# Reshaping a nanobody against a Bradyrhizobium response regulator

The target was a response regulator receiver domain-containing protein from Bradyrhizobium.

Target sequence: MAIDRAPKFIGRPAFSPLRFGDLRTSQGLSPVTIPFIAVVDDDEALCSSLVDLMRSIGYRAEPFASAEAFLVSPNRFGLHCIIADIHMPGMGGLNLLRALHEQGIVTPVVLITALTDKHLDEEAASRGALCLLRKPFEISSLLDHIDRSLRQ

Starting nanobody, numbered sequentially along the chain: QVQLVESGGGLVQAGGSLRLSCAASRYTFSNRIMAWFRRAPGKEREFVAAIGGYNSRTYYADSVKGRFTISRDHAKNTVSLQMNSLRPEDTAVYYCAISNLNYFSTEAEDYKYWGQGTRVTVSA

Co-folded model of the target and the binder:
């Protein structure tokens, strides 16, 4: 069910569409919504710790041990932010960004890395990452970026 | 409340160009998906183009690829649609809309806030 219900970019039957020209009563673009965060990292201990952290502050969170597992999950469409490691077996975080864009997903991505290559900051930005955080990173810095990504 | 106001419509000859603009009030929408839809006489509304995400990713209906360019100006909090090489079949009322989704959708029901529309007429 969930896999077959993945959103599409091409037309599907409309159900109860808004009438053209009608303005909806504004509820604001900041309704009370529980943020849903994905953590994509093959380091199980770090992944579990970040998921536990997100849940401890009231967010929903789901771990993924690989980019490939993430890209086939139906939950990839309901996320408010993605935390992904750059270096993973198979597909790394930079290629995950490209794959997300190919699927039309624009969810903010925070990349994390233990790598020190100086050009990674430019490459992450050019591929549309929200930011790149180097391990070890301050938890407050991660949370600040996530909070900013959830703001209107 | 969010308000969307379209402008730039008018009458133009086939082969000509128009630039539509959509201004949003009360909120900065730099990360939101904003889209243009159109409704031709006697037809259902159809998706035209969308822009969204941190790096302003774009998506276009096949019928307008290469002719239309969607863009946004973060400082002005506006979205524009540059329409070149216009054809009579582009004649429609054009609406801008905002989605709360984090992925592009061509379905009108996935868009929560809508403008009143601006009319574009392309004469032969």
């Amino acid at each position: 069910m969930a896999i077959d219900r993945a959103p599409k970019f091409i037309g599907r039957p409309a159900f109860s569409p808004l009438r053209f020209g009608d303005l909806r009563t504004s509820q604001g673009l900041s309704p009370v919504t529980i943020p849903f965060i994905a953590v994509v990292d093959d380091d199980e201990a770090l992944c579990s710790s970040l998921v536990d952290l997100m849940r401890s502050i009231g967010y929903r969170a789901e771990p993924f041990a690989s980019a490939e597992a993430f890209l086939v999950s139906p939950n990839r469409f309901g996320l408010h932010c993605i935390i992904a490691d750059i270096h993973m077996p198979g597909m790394g975080g930079l290629n995950l960004l490209r794959a997300l864009h190919e699927q039309g997903i624009v969810t903010p991505v925070v990349l994390i890395t233990a790598l020190t290559d100086k050009h990674l900051d430019e490459e992450a930005a050019s591929r549309g990452a929200l930011c790149l955080l180097r391990k070890p990173f301050e938890i407050s810095s991660l949370l600040d970026h996530i909070d900013r990504s959830l703001r209107q | 409340q969010v308000q969307l106001v379209e402008s730039g419509g008018g009458l133009v000859q086939a082969g000509g160009s128009l630039r539509l603009s959509c201004a949003a009030s009360r909120y900065t929408f730099s990360n939101r998906i904003m889209a243009w839809f159109r409704r031709a006489p006697g037809k259902e509304r159809e998706f035209v183009a969308a822009i969204g995400g941190y790096n302003s990713r774009t998506y276009y209906a096949d019928s307008v690829k290469g002719r239309f360019t969607i863009s946004r100006d973060h400082a002005k909090n506006t979205v524009s649609l540059q329409m070149n090489s216009l054809r009579p079949e582009d004649t429609a009322v054009y609406y801008c809309a905002i989605s709360n989704l984090n992925y592009f959708s061509t379905e009108a029901e996935d868009y929560k806030y809508w403008g009143q529309g601006t009319r574009v007429t392309v004469s032969a």

All structures and binding effects here are predictions, not measurements, and may be mistaken.

## CDR1, CDR2 and the middle of CDR3

The first variant combined F29Y and R32N in the binder's CDR1 with R57G in CDR2. F29 had no stable contact, R32 grazed target Q152, and R57 packed against target H101. The variant was dropped, as it was predicted to bind far worse than the starting baseline. No reliable pose emerged. Glycine would leave target H101 without its packing partner, a plausible cause, although the CDR1 mutations may have contributed.

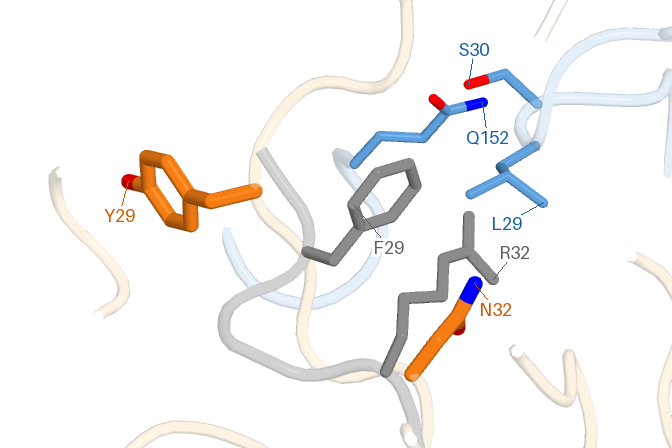
F29Y and R32N overlaid on the earlier pose near target Q152, with old side chains gray, new ones orange and target residues blue. Each close-up shows one of several predicted models, with close polar atoms joined by dashes; the text counts only contacts that most of the models share.

Two changes were made to CDR3: N102Y and E107H. N102 hydrogen-bonded to the backbone of target L79, paired backbone to backbone with target V106 and packed against target T107, while E107 had no steady partner. The predicted outcome was a steep decline in binding. The variant could not be placed with confidence. A bulky tyrosine ring may have been unable to reproduce the short polar link made by asparagine's amide.

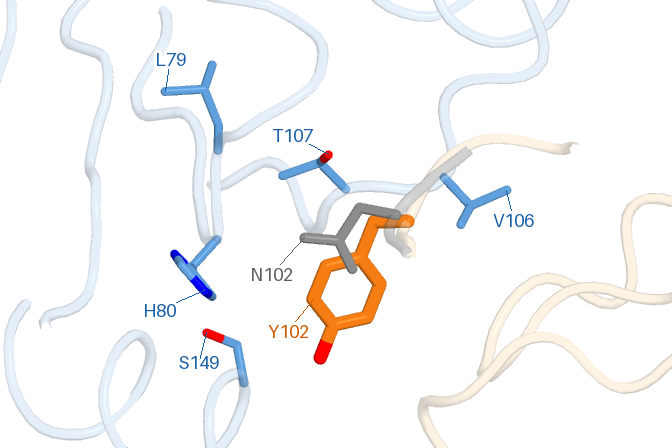
N102Y overlaid on the earlier pose, beside target L79, V106 and T107.

N102Q lengthened that same side chain beside target L79, and came with N31P and S105D at binder positions lacking stable contacts. This variant's affinity was estimated to be far lower than the baseline's. Its binding geometry was uncertain. Glutamine's extra carbon could have misplaced the amide, but proline's rigidity or aspartate's charge could also have disturbed the loops.

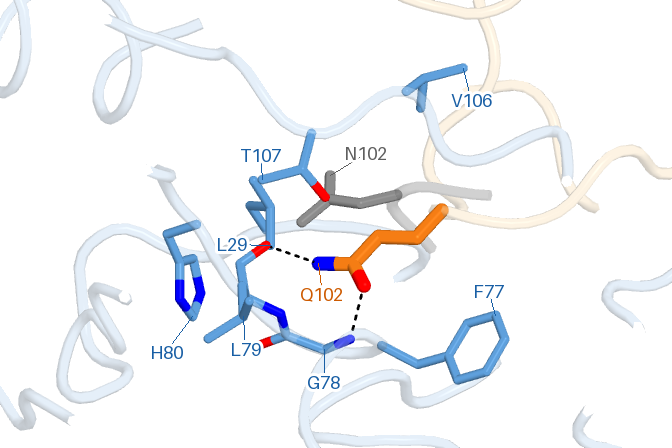
N102Q among target L79, H80, V106 and T107.

Next, N102K was paired with F104V. Alongside N102's contacts, F104 packed against target G104 and V106 and shared a backbone hydrogen bond with that glycine. In our computational screen, the pair was predicted to leave binding about unchanged, and the baseline stayed. In a shifted pose, both positions kept only their backbone-to-backbone bonds, which need no particular side chain. Binder N55 lost its packing on target G128, but binder Y59 settled against target H101 and G104, perhaps offsetting the losses.

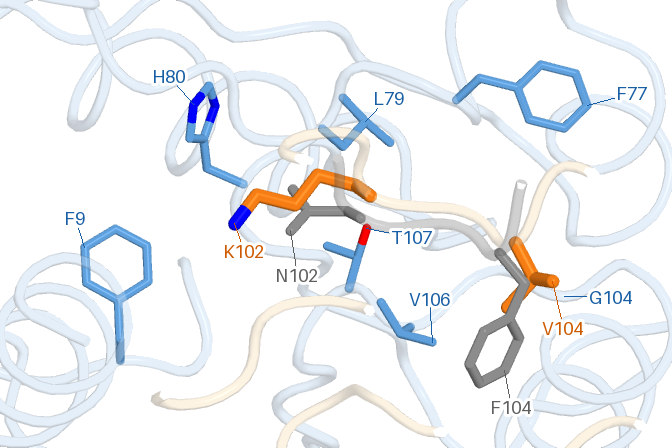
N102K and F104V with target L79, G104, V106 and T107.

N31E and N55K put charges in place of two neutral binder amides. N31 had no regular partner, whereas N55 rested on target G128. The variant was predicted to bind much worse, and it yielded no dependable pose. Glycine leaves the target's backbone exposed, a surface that may suit a compact amide better than a long, charged lysine.

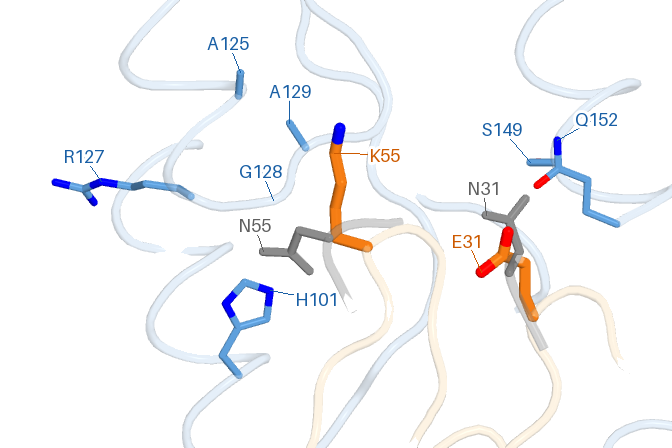
N55K and N31E with target R127, G128 and Q152.

## The aromatic side chains and their neighbors

Y54F and R57W altered CDR2, where Y54 lay against target L130 and R57 against target H101. This variant was a keeper, predicted to bind better, and it became the baseline. The pose shifted, but both new residues retained the old partners. Phenylalanine lacks tyrosine's polar hydroxyl, which may suit a leucine neighbor, and tryptophan offers histidine a broad, flat surface. Either mutation could have supplied the gain.

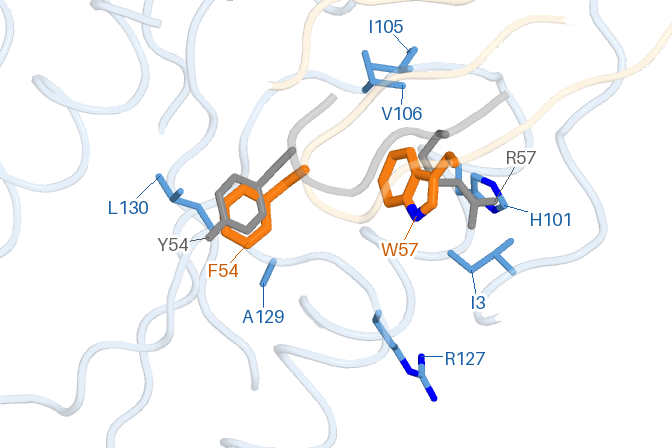
R57W and Y54F beside target H101 and L130.

The binder then received Y59P and Y113I. Y59 only brushed target A6 and F9, and Y113 had no lasting contact. The computed result was a sharp decline in binding, with no trustworthy pose. Such sparse contacts did not explain the loss. Proline lacks a backbone hydrogen-bond donor and may have distorted the strand supporting CDR2.

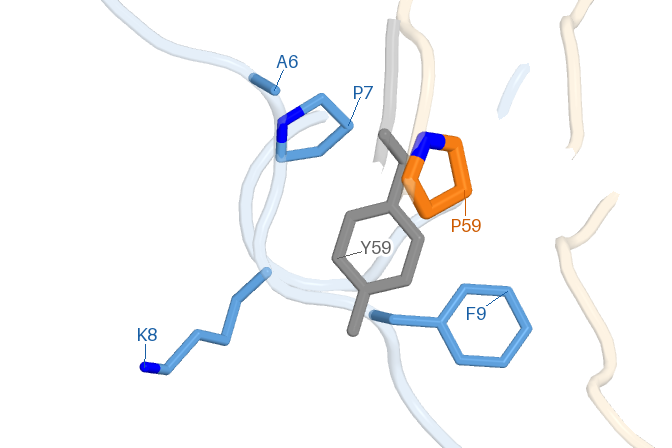
Y59P near target A6 and F9.

W57Y and E107D each substituted a smaller residue of the same class. In this baseline, W57 packed against target H101 and E107 against target R12. The variant's affinity was estimated to fall far below the baseline's. Its contacts could not be assigned reliably. Reach may have mattered, since tyrosine covers less area than tryptophan and aspartate is one carbon shorter than glutamate.

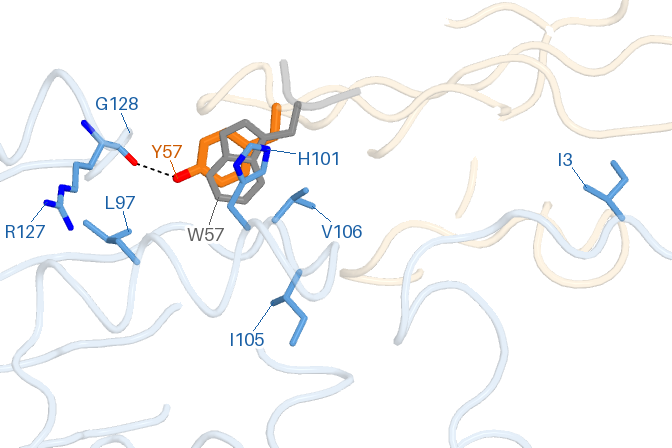
W57Y with target L97, H101 and V106.

Another variant carried S30A, W57A and E109D. Binder S30 sat against target Q152, W57 covered target H101, and E109 had no steady partner. The screen predicted that these mutations would greatly weaken binding. No convincing complex emerged. Cutting tryptophan back to a methyl group removed the most packing surface and was the likeliest cause, though it was not tested alone.

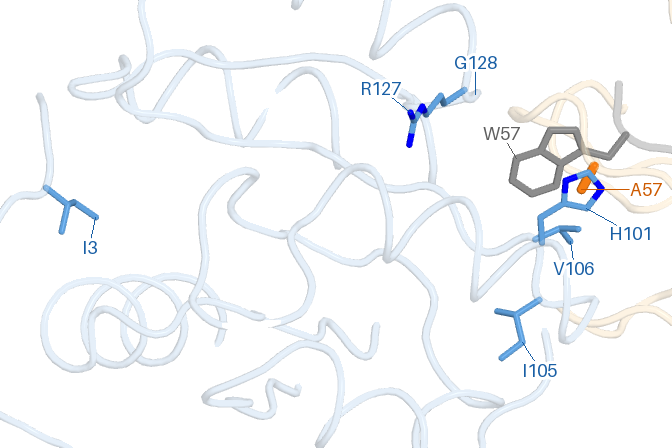
W57A with target H101, I105 and R127.

Y103L and S105V changed CDR3, where Y103 packed against target F77 and I105 and S105 skimmed target F9. The variant was expected to bind far worse, and its pose was unresolved. Leucine is hydrophobic, but it may have lacked the length and flat face with which tyrosine spanned two nonpolar partners.

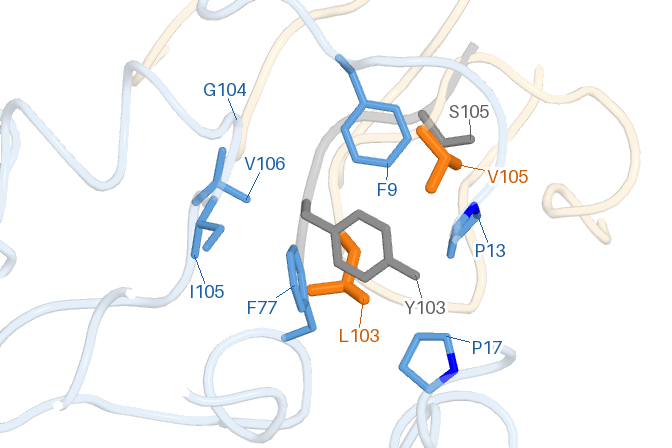
Y103L and S105V overlaid on the earlier pose, near target F9, F77 and I105.

F54K and E107Y replaced the binder residues lying against target L130 and R12, respectively. The variant was discarded, with binding predicted to be much worse. It had no reliable placement. Both mutations plausibly spoiled a chemical match: one brought a charge to a hydrophobic leucine, and the other removed a negative charge beside a positive arginine.

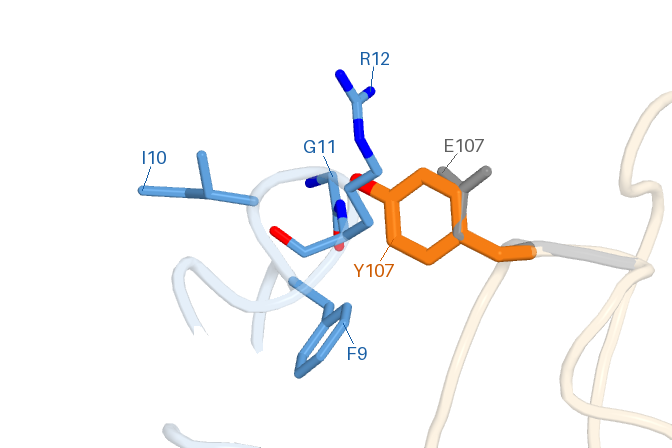
E107Y overlaid on the earlier pose, near target F9 and R12.

## Around target H101, G104 and V106

Three mutations were made together: I33P, G52S and F104P. All three original residues met target V106, G52 only lightly, and F104 also packed on and hydrogen-bonded to target G104. The modelled outcome was a large decline in binding. No pose could be trusted. Proline at binder position 104 cannot donate a backbone hydrogen bond, so it may have broken that link, while the other mutations could have distorted or crowded the site.

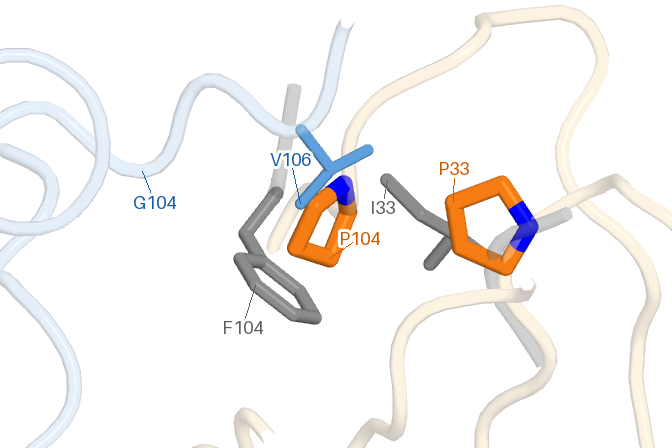
F104P and I33P overlaid on the earlier pose, beside target G104 and V106.

F54I and F104V exchanged two rings for branched side chains. F54 had packed against target L130, and F104 against target G104 and V106. The variant's affinity was estimated to be higher than the baseline's, so both mutations were carried forward. In a shifted pose, I54 still met target L130. V104 kept the backbone bond and packing with target G104 but gave up target V106. Smaller hydrophobic residues may have let the loops settle better, although the contacts did not reveal which mutation helped.

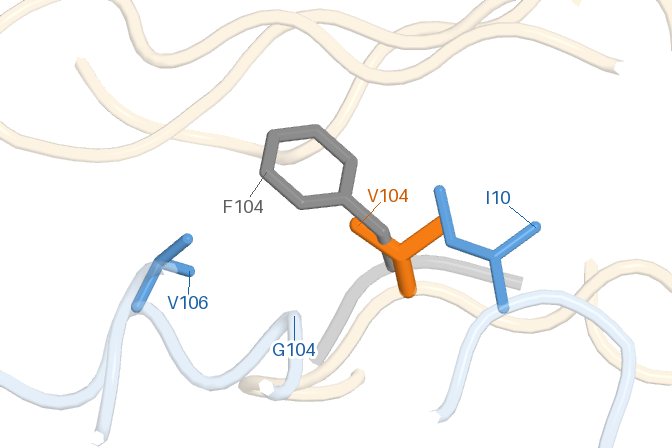
F104V with target I10, G104 and V106.

T58M, Y59S and N102E followed. T58 had no stable contact, but Y59 now packed against target I10 and G104 and hydrogen-bonded to the backbone of target H101. N102 still engaged target L79, V106 and T107. In our screen, the combination was predicted to weaken binding severely. The pose was left uncertain. Serine probably could not reach tyrosine's partners, and glutamate may have brought an unfavorable charge close to the target's backbone oxygens.

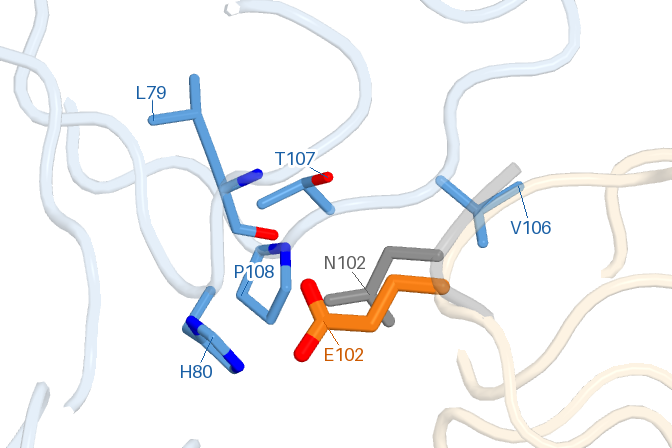
N102E overlaid on the earlier pose, beside target L79, V106 and T107.

N31T and R32Y were combined with the reversion W57R. N31 lacked a steady partner, R32 brushed target Q152, and W57 both packed against and hydrogen-bonded to target H101. The variant was predicted to bind far worse, with no credible pose. Arginine had been tolerated in the starting design, so either the shifted interface had come to rely on tryptophan or the CDR1 mutations may have done the damage.

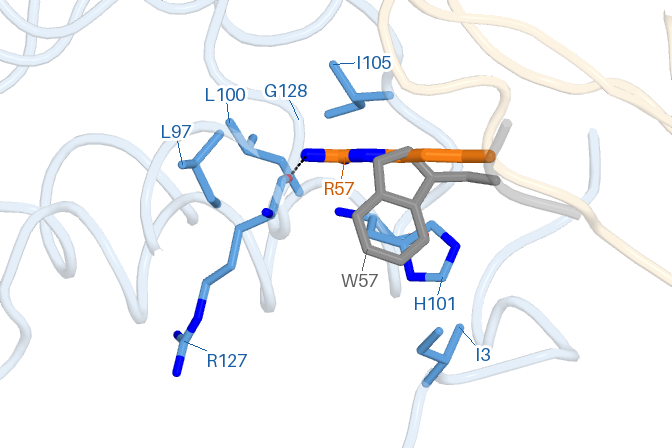
W57R with target L97, L100 and H101.

## The CDR1 rim and the CDR3 face

R32N was next paired with Y103H. R32 made only glancing contact with target Q152, while Y103 lay across target F77 and I105. This variant was dropped, as it was predicted to bind worse. The pose moved, yet both new residues kept the same partners, so the contacts alone did not explain the decline. Histidine's smaller, more polar ring may have covered the hydrophobic patch less well.

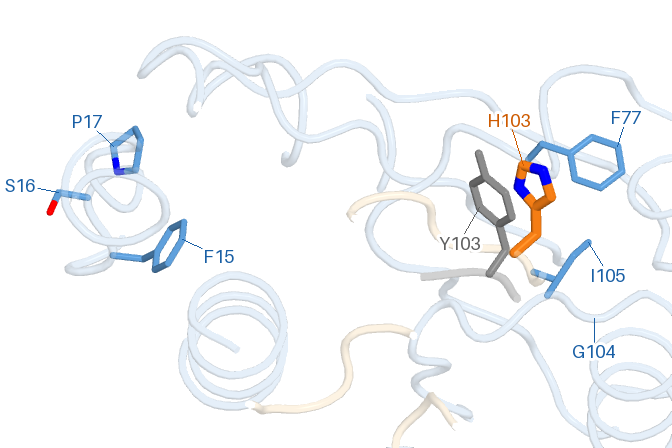
Y103H beside target P17, F77 and I105.

The binder was then given R32N, I54F and K112D. R32 grazed target Q152, I54 packed against target L130, and K112 had no lasting contact. The predicted outcome was an improvement in binding, and this variant became the baseline.

D112 formed a salt bridge with target R19, F54 stayed on target L130, and N32 lightly touched target F20 and L23. As the pose shifted, binder W57 gained packing against target L97 and L100. Binder N55 moved its hydrogen bond from the backbone of target S126 to that of target G128, and binder N102 lost its packing on target T107. The charge reversal was an appealing explanation, since aspartate attracts an arginine that lysine would repel, but no variant isolated it.

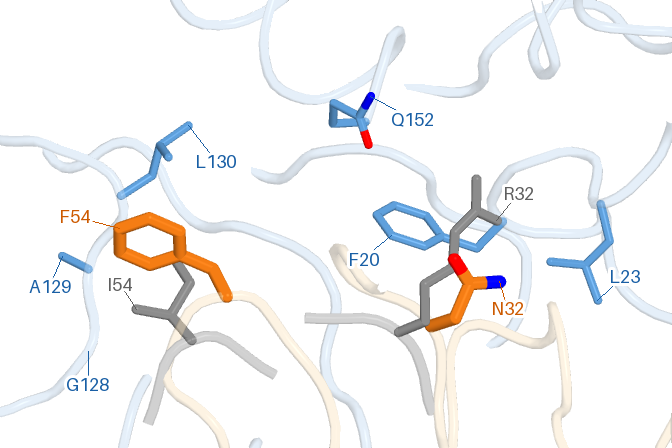
I54F and R32N with target F20, L23, L130 and Q152.

W57N and Y103S replaced two aromatic residues with small polar ones. W57 had packed against target L97, L100 and H101, and Y103 against target P17, F77 and I105. The variant's affinity was estimated to be far lower than the baseline's. N57 retained only target H101, adding a hydrogen bond to it, and S103 retained only target I105. In the altered pose, binder N102 lost its contacts with target R76 and F77, and binder N55 switched its hydrogen bond back to target S126. The added polar contact apparently could not repay the lost hydrophobic packing.

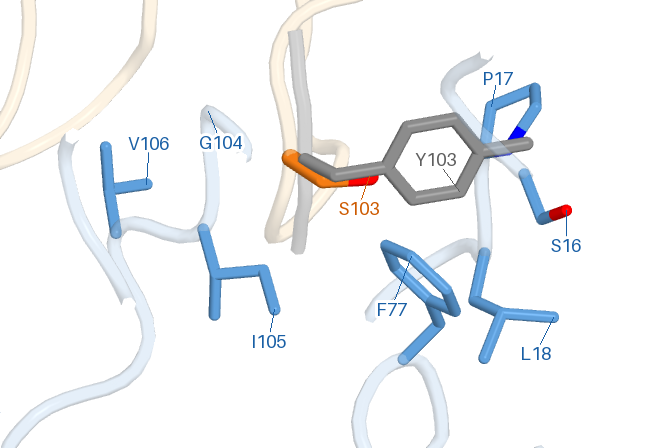
Y103S with target P17, F77 and I105.

## The whole interface

The best design carried R32N, Y54F, R57W, F104V and K112D, and it was predicted to bind far better than the starting nanobody, with a confidently modelled interface.

Final sequence: QVQLVESGGGLVQAGGSLRLSCAASRYTFSNNIMAWFRRAPGKEREFVAAIGGFNSWTYYADSVKGRFTISRDHAKNTVSLQMNSLRPEDTAVYYCAISNLNYVSTEAEDYDYWGQGTRVTVSA

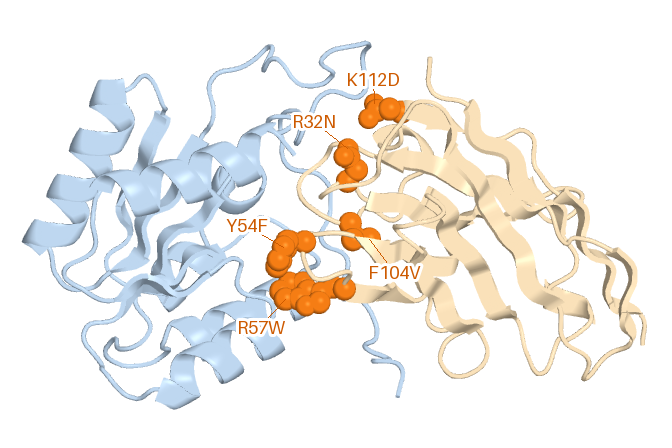
The final complex, with the target pale blue, the binder pale orange and side chains that differ from the start as orange spheres.

In CDR2, the predictions favored tryptophan at binder position 57 against target L97, L100 and H101, and a hydrophobic phenylalanine or isoleucine at 54 against target L130. Binder N55 and Y59 added hydrogen bonds to the target's backbone, while I33 in CDR1 packed against target V106.

In CDR3, they favored tyrosine at 103 across target P17, F77 and I105, flanked by backbone hydrogen bonds from binder positions 102 and 104. Valine sufficed at 104. Asparagine at 102 offered additional polar contacts, although lysine was tolerated alongside F104V. Acidic binder residues D110 and D112 paired with target R12 and R19, and binder Y27, I98 and Y113 gathered around target L23.

Because mutations always came in groups, the warnings remained inferences. The predictions argued against shrinking binder W57 or Y103, placing lysine at 54 or 55, putting tyrosine, glutamine or glutamate at 102, and introducing proline in or beside the binding loops. Overall, they favored broad aromatic cover for this target's hydrophobic patches, intact backbone pairing, and negative charges facing target R12 and R19.